# Shaping a minibinder against a LytTR family regulator

The surface this binder covers combines an extended N-terminal loop, a shallow neighboring patch and the hydrophobic side of a helix near the C-terminus. It belongs to a LytTR family transcriptional regulator from Pedobacter sp., and the sequence shown may be a single domain of that protein.

Target sequence: MLFNKIYMNSIQLPGYANLTAIKLIVWLEGEANYTRVHYQDGTTTLVTKSLNHFEQYGHFVRVHRSIMVNSVYVHEFTSNKGRSGLLRLSTGTRVPVSRTHLPMVGSLFGVKQ

Starting minibinder, 93 residues: MKIEKAGSKLLIFEKNGKKLEFTLYFMEYKNGTLAVLIKSENGHVFLQGLSKEEFKAFKDVKTLEEFKKTLKEMIKEFPEAKEDLEEIIEELN

This is the structural model for those sequences.
């Protein structure tokens, strides 16, 4: 099967004309039909697309029903006996990992120090 | 696109007394797409639509020279990523 080769270091956020460098985005927070984008400088912006919109970008990994993280920022993953998990991001932010997302998150972040 | 299978790999090289660390994240999507995210201390490169051979080449990297060779081959396949891939290659020099 043939797939288009795609390189991506920036995205166009819904409602914004300029591209946003993906490295500036730390994590995404779902708020009903909106997404709050959390930047590395601690600021946020609200976009008028749900969290599902961002699943098209491989940098972002869904870790909770309302949370996606940028893989670039993941520092440490710990699990609580397969019931839940915690990701610590290099910015110091801590995000929960829900039980349904533990297998995927563990596969990406669980084997590294 | 939904991820069907995922994995990761830590590459650690020593050069001139310096430790160089890279994390490779491997994503296999339900539609058959293959992608690799290359993370270094100074940046990252996301490559999507790899052939099975290219994907395997990243999975099989063991040495600094193998990693450098694989990155150089990716410049041919992802010309838009040339500058970002060359930055990683320079870290290996």
């Amino acid at each position: 099967m043939l797939f288009n080769k795609i390189y991506m270091n920036s995205i166009q956020l819904p409602g914004y004309a300029n591209l946003t460098a993906i490295k500036l985005i730390v994590w995404l927070e779902g708020e009903a039909n909106y997404t709050r984008v959390h930047y590395q400088d601690g600021t946020t912006t609200l976009v008028t697309k749900s969290l599902n919109h961002f699943e098209q970008y491989g940098h972002f990994v869904r870790v909770h029903r309302s949370i996606m993280v940028n893989s670039v920022y993941v520092h440490e993953f710990t699990s609580n006996k397969g019931r839940s998990g915690l990701l610590r991001l290099s910015t110091g932010t801590r995000v929960p990992v829900s039980r349904t997302h533990l297998p995927m998150v563990g596969s990406l972040f669980g084997v590294k120090q | 696109m939904k991820i069907e299978k995922a994995g990761s790999k830590l590459l650690i090289f020593e050069k001139n007394g310096k430790k160089l660390e890279f994390t490779l994240y491997f994503m296999e999507y339900k539609n058959g797409t293959l992608a690799v995210l290359i993370k270094s201390e100074n940046g990252h490169v996301f490559l999507q639509g790899l052939s099975k051979e290219e994907f395997k080449a990243f999975k099989d990297v063991k040495t600094l020279e193998e990693f450098k060779k694989t990155l150089k081959e990716m410049i041919k396949e992802f010309p838009e990523a040339k500058e970002d891939l060359e930055e990683i290659i320079e870290e290996l020099n």

Every interface here is a predicted structure, and every change in binding is a computational model's estimate rather than a measurement.

At the start, binder strand 4 pairs with the target's N-terminal loop through a backbone hydrogen bond from Q48 to target I6, while the binder's helices meet target K5 and Y7. Binder F46 rests against target G58 and H59, and binder K39 hydrogen-bonds to the backbone of target V72 and V74. Binder I3, A6, S8 and Y25 cover the target helix carrying M104, L108 and F109.

Each variant is built on, and compared with, the best design so far, called the template. All mutations are in the binder.

## E77A

E77A is predicted to be neutral. This helix 2 position lies against target K5 as either glutamate or alanine, which suggests that the contact does not need a negative charge. The starting design remains the template.

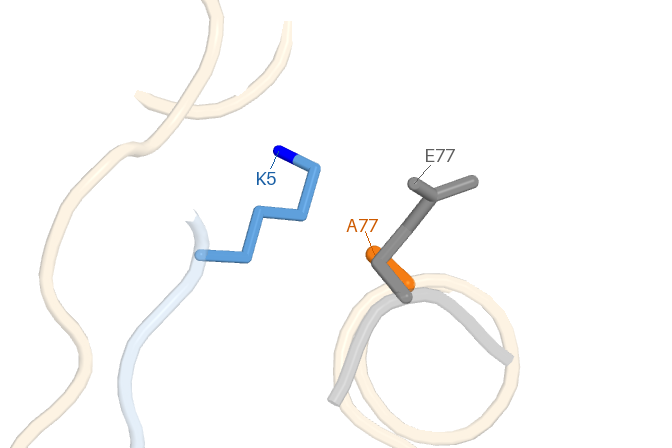
E77A beside target K5, with the old side chain in gray, the new one in orange and target residues in blue. These views use one predicted model apiece and draw its polar contacts as dashes; the description keeps to bonds found in a majority of the models.

## A6V/Y29L/F78L/E80I

A6V/Y29L/F78L/E80I is predicted to diminish binding sharply. In the template, A6 contacts target L108 and F78 contacts target K5 and I6, while Y29 and E80 only graze the target. The variant cannot be placed reliably. A branched valine may crowd strand 1, or leucine may replace the F78 ring poorly, but the four effects cannot be separated.

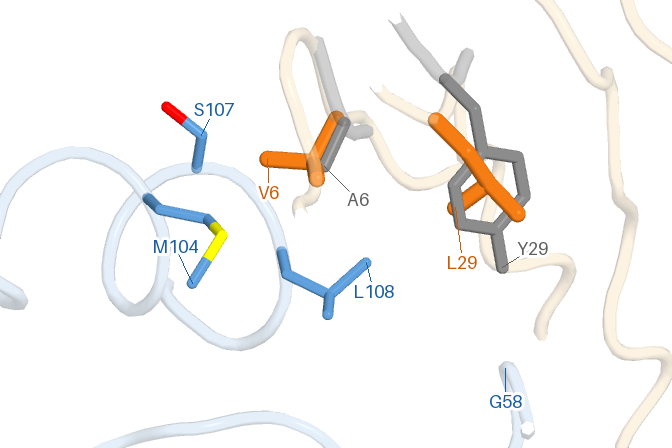
A6V and Y29L with target G58, M104, S107 and L108.

## K2E/A6G/F67L/K69E

K2E/A6G/F67L/K69E is predicted to boost binding. On strand 1, position 6 trades its contact with target L108 for a backbone hydrogen bond to target S107. Binder M1 gains a backbone hydrogen bond with target E55, I3 reaches target V61 and M27 meets L108, although S8 loses its packing there.

Removing the methyl group may let the strand settle differently against the helix. E2, in the opening loop, and L67 and E69, in helix 2, make no lasting target contact, but could contribute indirectly. All four mutations enter the template.

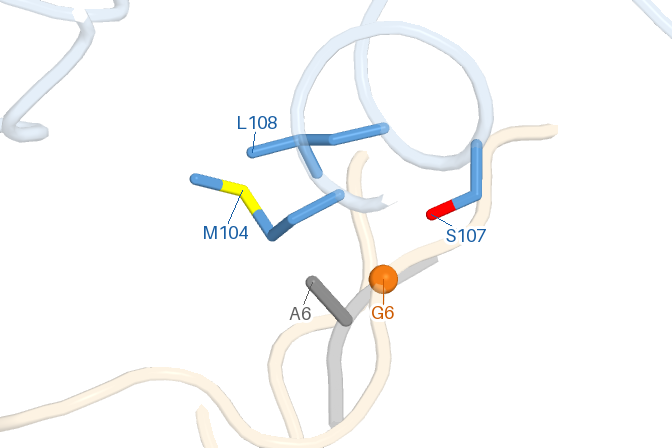
A6G with target M104, S107 and L108.

## G6F/Y25S/F26R/L50I

The calculation strongly disfavors G6F/Y25S/F26R/L50I, and no dependable binding mode emerges. Y25S removes the strand 2 ring that covers target L108 and F109, while G6F adds bulk where the backbone bonds to target S107. F26R introduces a charge near L108, and L50I alters a marginal contact with target K5. Disruption along the target helix is plausible, though no single mutation can be blamed.

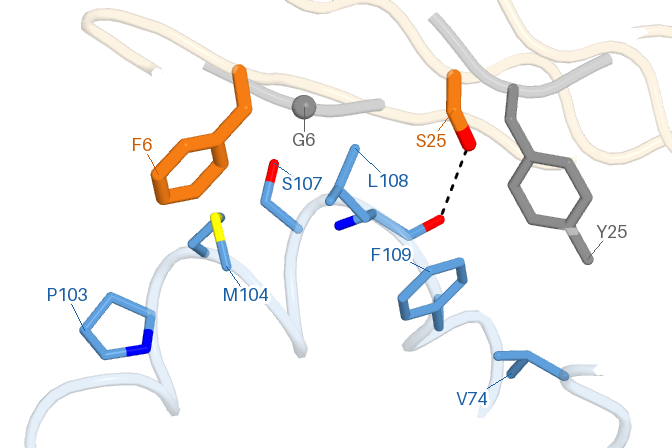
G6F and Y25S with target M104, S107, L108 and F109.

## G6R/F46Y/G49S/A81Q

With G6R/F46Y/G49S/A81Q, predicted binding is essentially unchanged. The binder shifts, and R6 bonds to the backbone of target G58 and F60 in place of S107, lying along V61 and L108. Y46 adds target M8 to its contacts, S49 keeps the backbone bond to target K5 and adds a bond to N4, and Q81 stays on target Y7.

Meanwhile, binder M1 loses its bond with target E55, and I3 leaves target V61 and M104. Gains and losses appear to cancel, and the template is kept.

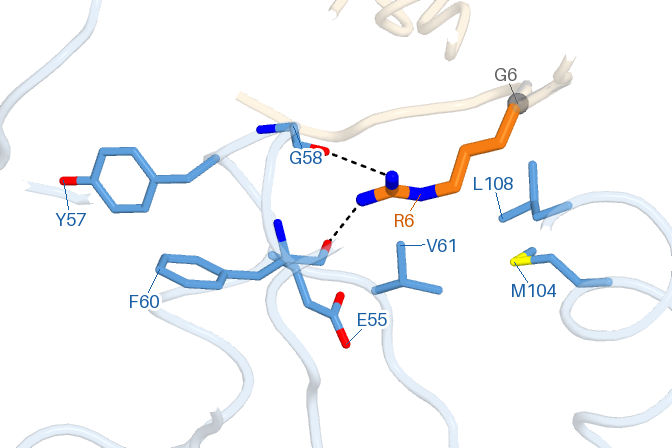
G6R with target G58, F60, V61 and L108, the old binder overlaid on the new pose.

## S8G

S8G is predicted to be beneficial. Serine at this strand 1 position only skims target S107, L108, V111 and K112, and glycine stays in light contact with the first three. The contacts do not explain the gain, although a smaller, more flexible residue may ease the strand's fit against the end of the helix. S8G is carried forward.

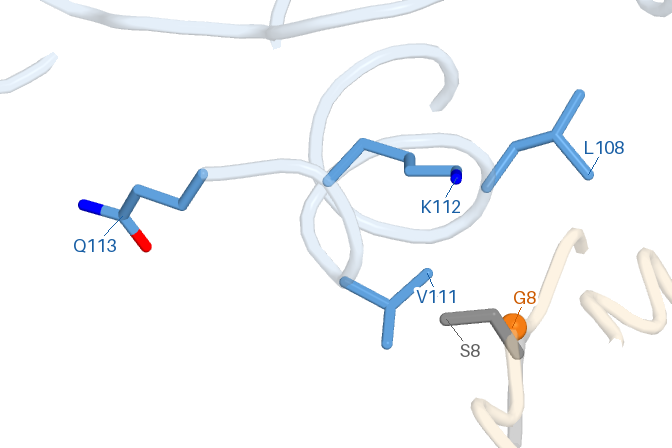
S8G with target L108, V111, K112 and Q113.

## G32L

Predicted binding is greatly reduced by G32L. The strand 3 glycine just brushes target F3, and leucine finds no stable contact. The binder moves, taking I3 off target V61 and M104 and Y25 off target L108. Glycine may provide room or a backbone shape that leucine cannot, so a position with little direct contact can still influence the whole pose.

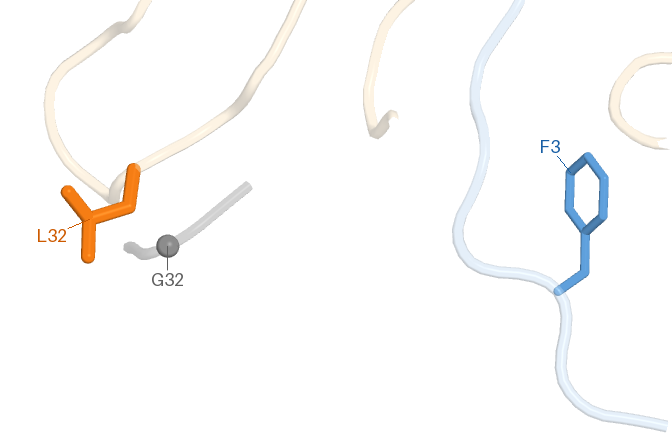
G32L with target F3.

## L10M/L37I/F46Y/L50V

L10M/L37I/F46Y/L50V is predicted to be deleterious. On strand 3, L37 fits against target S71 and V72, whereas isoleucine, which branches closer to the backbone, makes only glancing contacts. Binder I3 also loses target V61. Y46 stays on target G58 and H59, and V50 remains peripheral. The lost packing may outweigh the new reach of M10 to target K112 and Q113, though no mutation is isolated here.

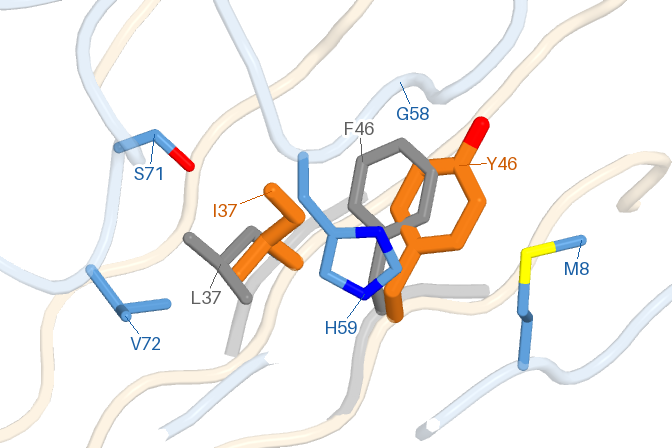
F46Y and L37I with target M8, G58, H59, S71 and V72.

## T23Q/K39N/G49D/E77Q

T23Q/K39N/G49D/E77Q is disfavored by the calculation. The shorter N39 keeps a hydrogen bond to the backbone of target V72, but loses lysine's packing there and its bond to V74. Q23 has no persistent contact, and Q77 loosens from target K5. D49 retains its backbone bond to K5, yet neighboring Q48 loses its pairing with target I6. Either set of lost hydrogen bonds could contribute.

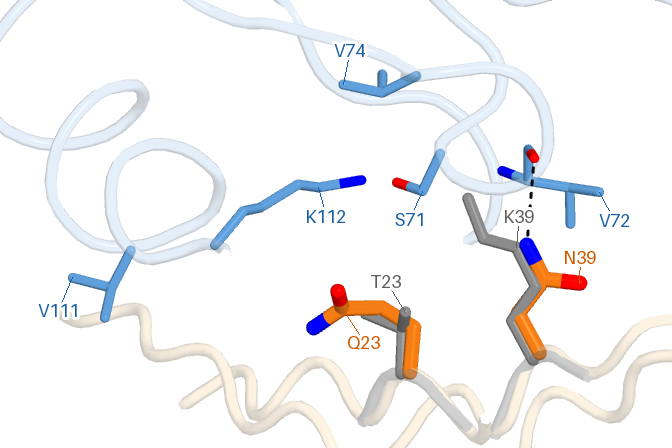
K39N and T23Q with target V72, V74, V111 and K112.

## I3L/L37E/F46D/F78K

For I3L/L37E/F46D/F78K, predicted binding is severely reduced, and the model finds no trustworthy pose. In the template, L37 covers target S71 and V72, F46 covers G58 and H59, and F78 covers K5 and I6. All three become charged, and burying a charge without a partner is costly. That probably matters more than the conservative I3L beside target V61 and M104.

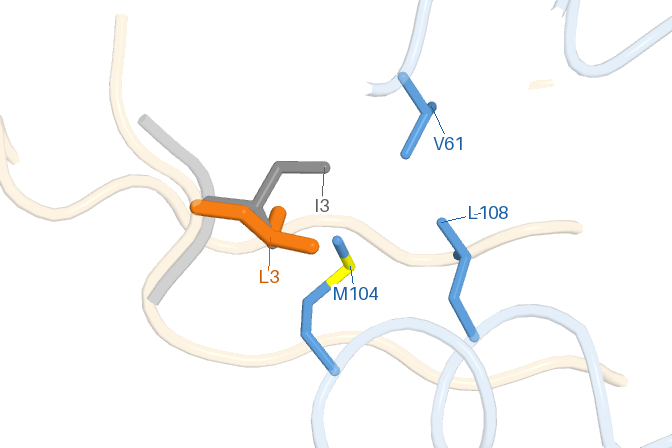
I3L with target V61, M104 and L108, the variant overlaid on the template's pose.

## E54L

E54L is predicted to diminish binding. The helix 1 glutamate forms a salt bridge with target K5, while leucine makes no consistent contact. Contacts gained elsewhere, including binder L47 on target Y7, do not compensate. Compared with E77A, this points to E54 as the more important charge partner for K5.

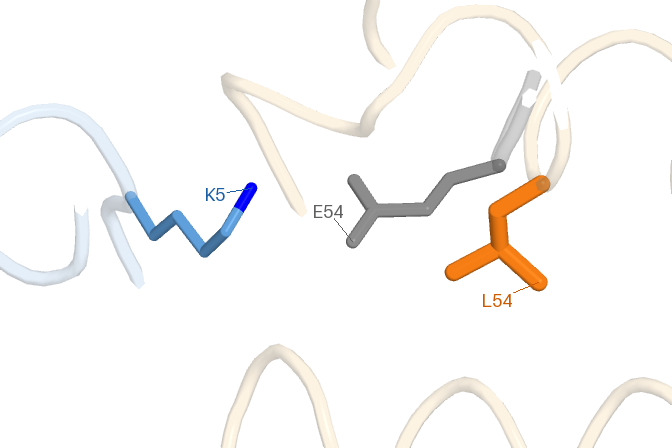
E54L with target K5.

## G6Y

G6Y is predicted to be strongly deleterious. Tyrosine keeps the backbone bond to target S107 and adds contacts with V61, M104 and L108. However, binder I3 and M27 lose their hold on those same residues. The ring seems to compete for surface that is already covered. The earlier variant containing G6R also displaces I3, but has new hydrogen bonds and other mutations that may compensate.

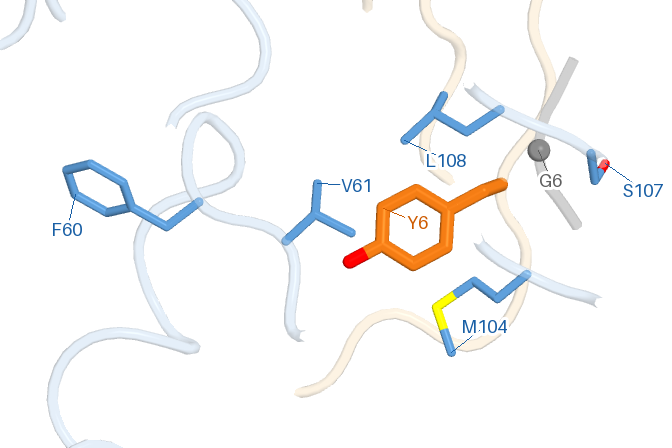
G6Y with target V61, M104, S107 and L108.

## G49A

The calculation heavily disfavors G49A. In the loop after strand 4, alanine touches target F3 but loses glycine's backbone hydrogen bond to target K5. Binder E77 also leaves K5, and D84 no longer lies against target Y7. Serine and aspartate preserve that bond in their multiple mutants, so the likely problem is a disturbed fit to the target loop, rather than a strict need for glycine.

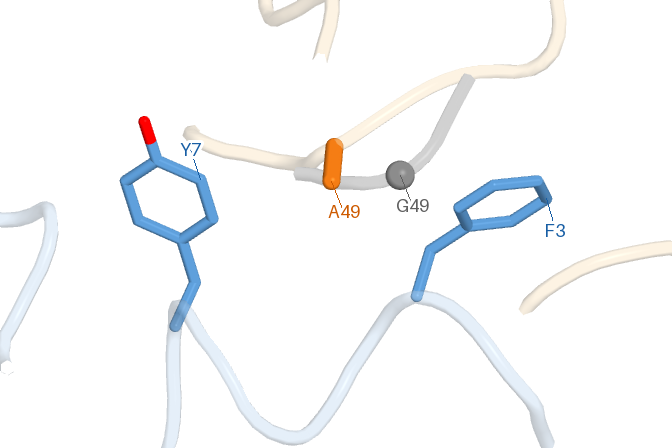
G49A with target F3 and Y7, the old binder overlaid on the new pose.

## E77Q

E77Q leaves predicted binding about the same. Glutamine lies against target K5 as glutamate does, agreeing with E77A that this charge is dispensable. E77Q alone is therefore unlikely to explain the decline of T23Q/K39N/G49D/E77Q. The template keeps E77.

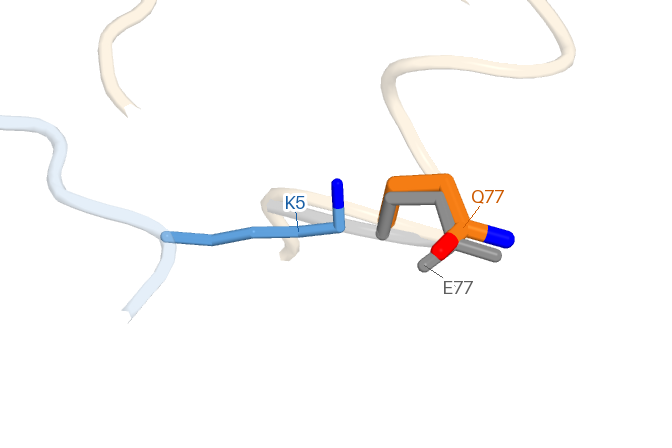
E77Q with target K5.

## L50F

The predicted effect of L50F is neutral. Leucine in this loop only grazes target K5, and phenylalanine adds a similarly faint touch on F3. Gains elsewhere, including a backbone bond between binder G8 and target S107, bring no clear advantage. This edge position seems to have room for a ring without rewarding it, and L50 stays.

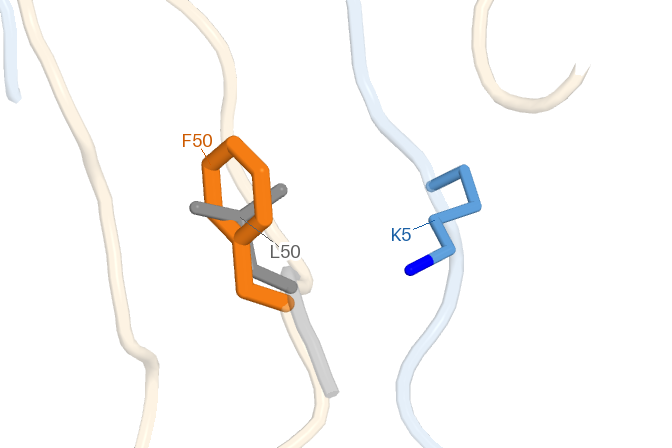
L50F with target K5.

## L37M

L37M is neither favored nor disfavored by the calculation. Methionine keeps the contact with target V72 and gives up S71, whose backbone gains a hydrogen bond from binder K39. A flexible hydrophobic side chain appears to be an adequate substitute, but the template retains leucine.

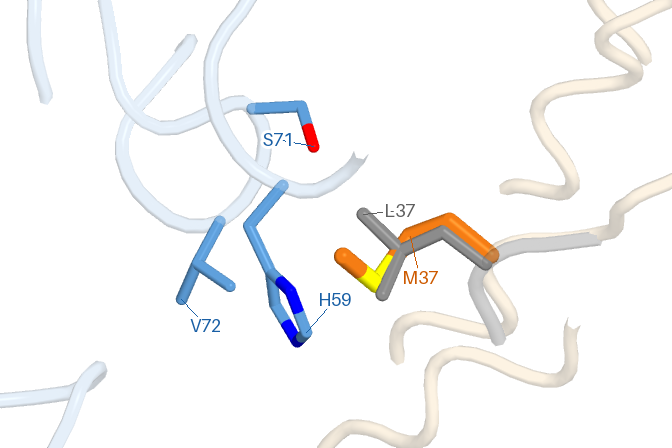
L37M with target H59, S71 and V72.

## Y29F/F46L/L47R/S51A

Y29F/F46L/L47R/S51A is predicted to diminish binding greatly, leaving the binder's placement uncertain. Of the original residues, only F46 makes substantial contact, with target G58 and H59. Losing its flat ring may matter, as may putting arginine at position 47, on strand 4 near target I6 and Y7. The variant cannot distinguish these possibilities.

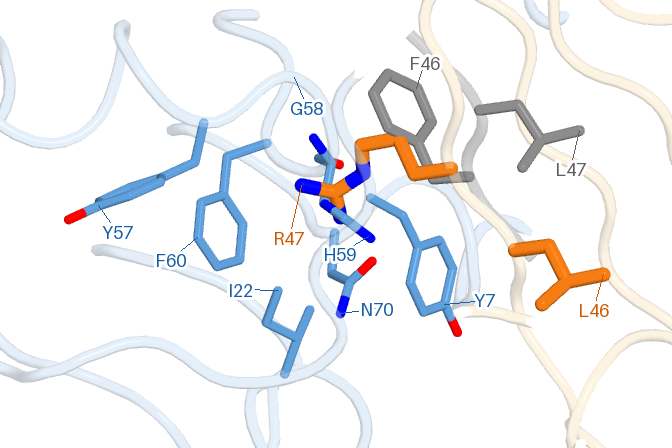
L47R and F46L with target Y7, G58 and H59, the variant overlaid on the template's pose.

## N31D/K39R/F46P/L47Q

N31D/K39R/F46P/L47Q is predicted to be highly deleterious, with no convincing complex. Proline removes the F46 ring from target G58 and H59 and lacks the backbone NH used in sheet pairing, so it may distort strand 4. Arginine may also fail to reproduce the bonds from K39 to target V72 and V74. N31 and L47 make only slight contacts, but their mutations cannot be ruled out.

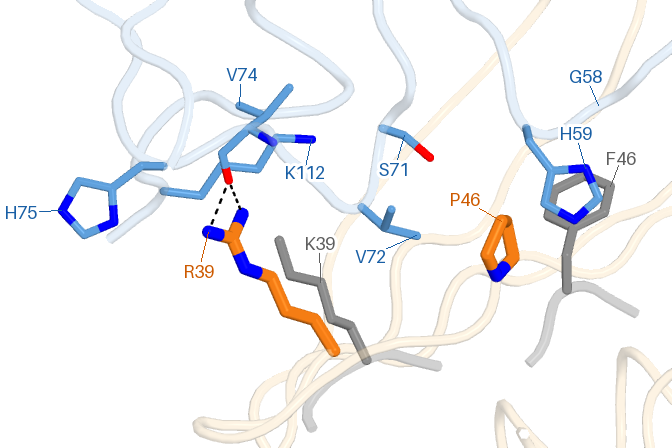
F46P and K39R with target G58, H59, V72 and V74.

## The resulting design

The best design is the template established by S8G, carrying K2E/A6G/S8G/F67L/K69E. Its predicted binding is much improved over the start, and its interface is modelled with confidence.

Final sequence: MEIEKGGGKLLIFEKNGKKLEFTLYFMEYKNGTLAVLIKSENGHVFLQGLSKEEFKAFKDVKTLEELKETLKEMIKEFPEAKEDLEEIIEELN

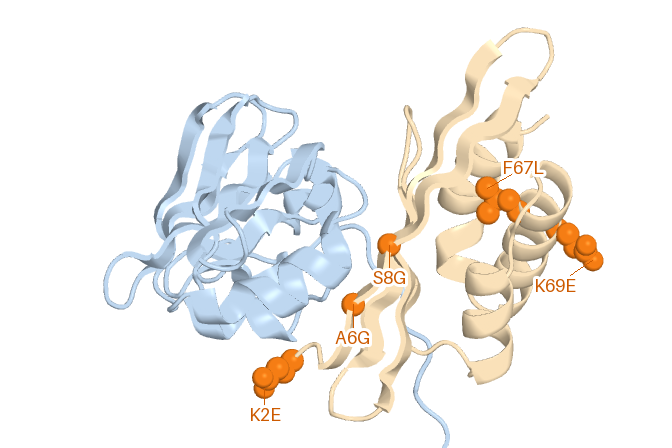
The final complex, with the target in pale blue, the binder in pale orange and side chains that differ from the start as orange spheres.

## What this target wants from a binder

Along the target helix from M104 to F109, the predictions favor a slim strand 1, with glycine at binder positions 6 and 8 and hydrophobic packing supplied by I3, Y25 and M27. Only the benefit of S8G is isolated, but tyrosine at position 6 is strongly disfavored relative to glycine.

At the target's N-terminal loop, they favor backbone hydrogen bonds from binder Q48 and G49 and an acidic residue at position 54 to pair with target K5. Binder F78 covers target K5 and I6, while V45, A81 and D84 surround target Y7. Binder positions 50 and 77 tolerate the single substitutions tried.

On the central patch, the predictions support leucine or methionine at binder position 37. They also suggest an aromatic ring at 46 over target G58 and H59, and lysine at 39 to reach the backbone of target V72 and V74, although both inferences rest on combined mutations.

The changes to avoid, according to the calculation, are leucine at 32, alanine at 49, loss of the K5 salt bridge and combinations that put charges into hydrophobic contacts or proline into strand 4. Added contacts offer little predicted benefit when they displace those already holding the binder in place.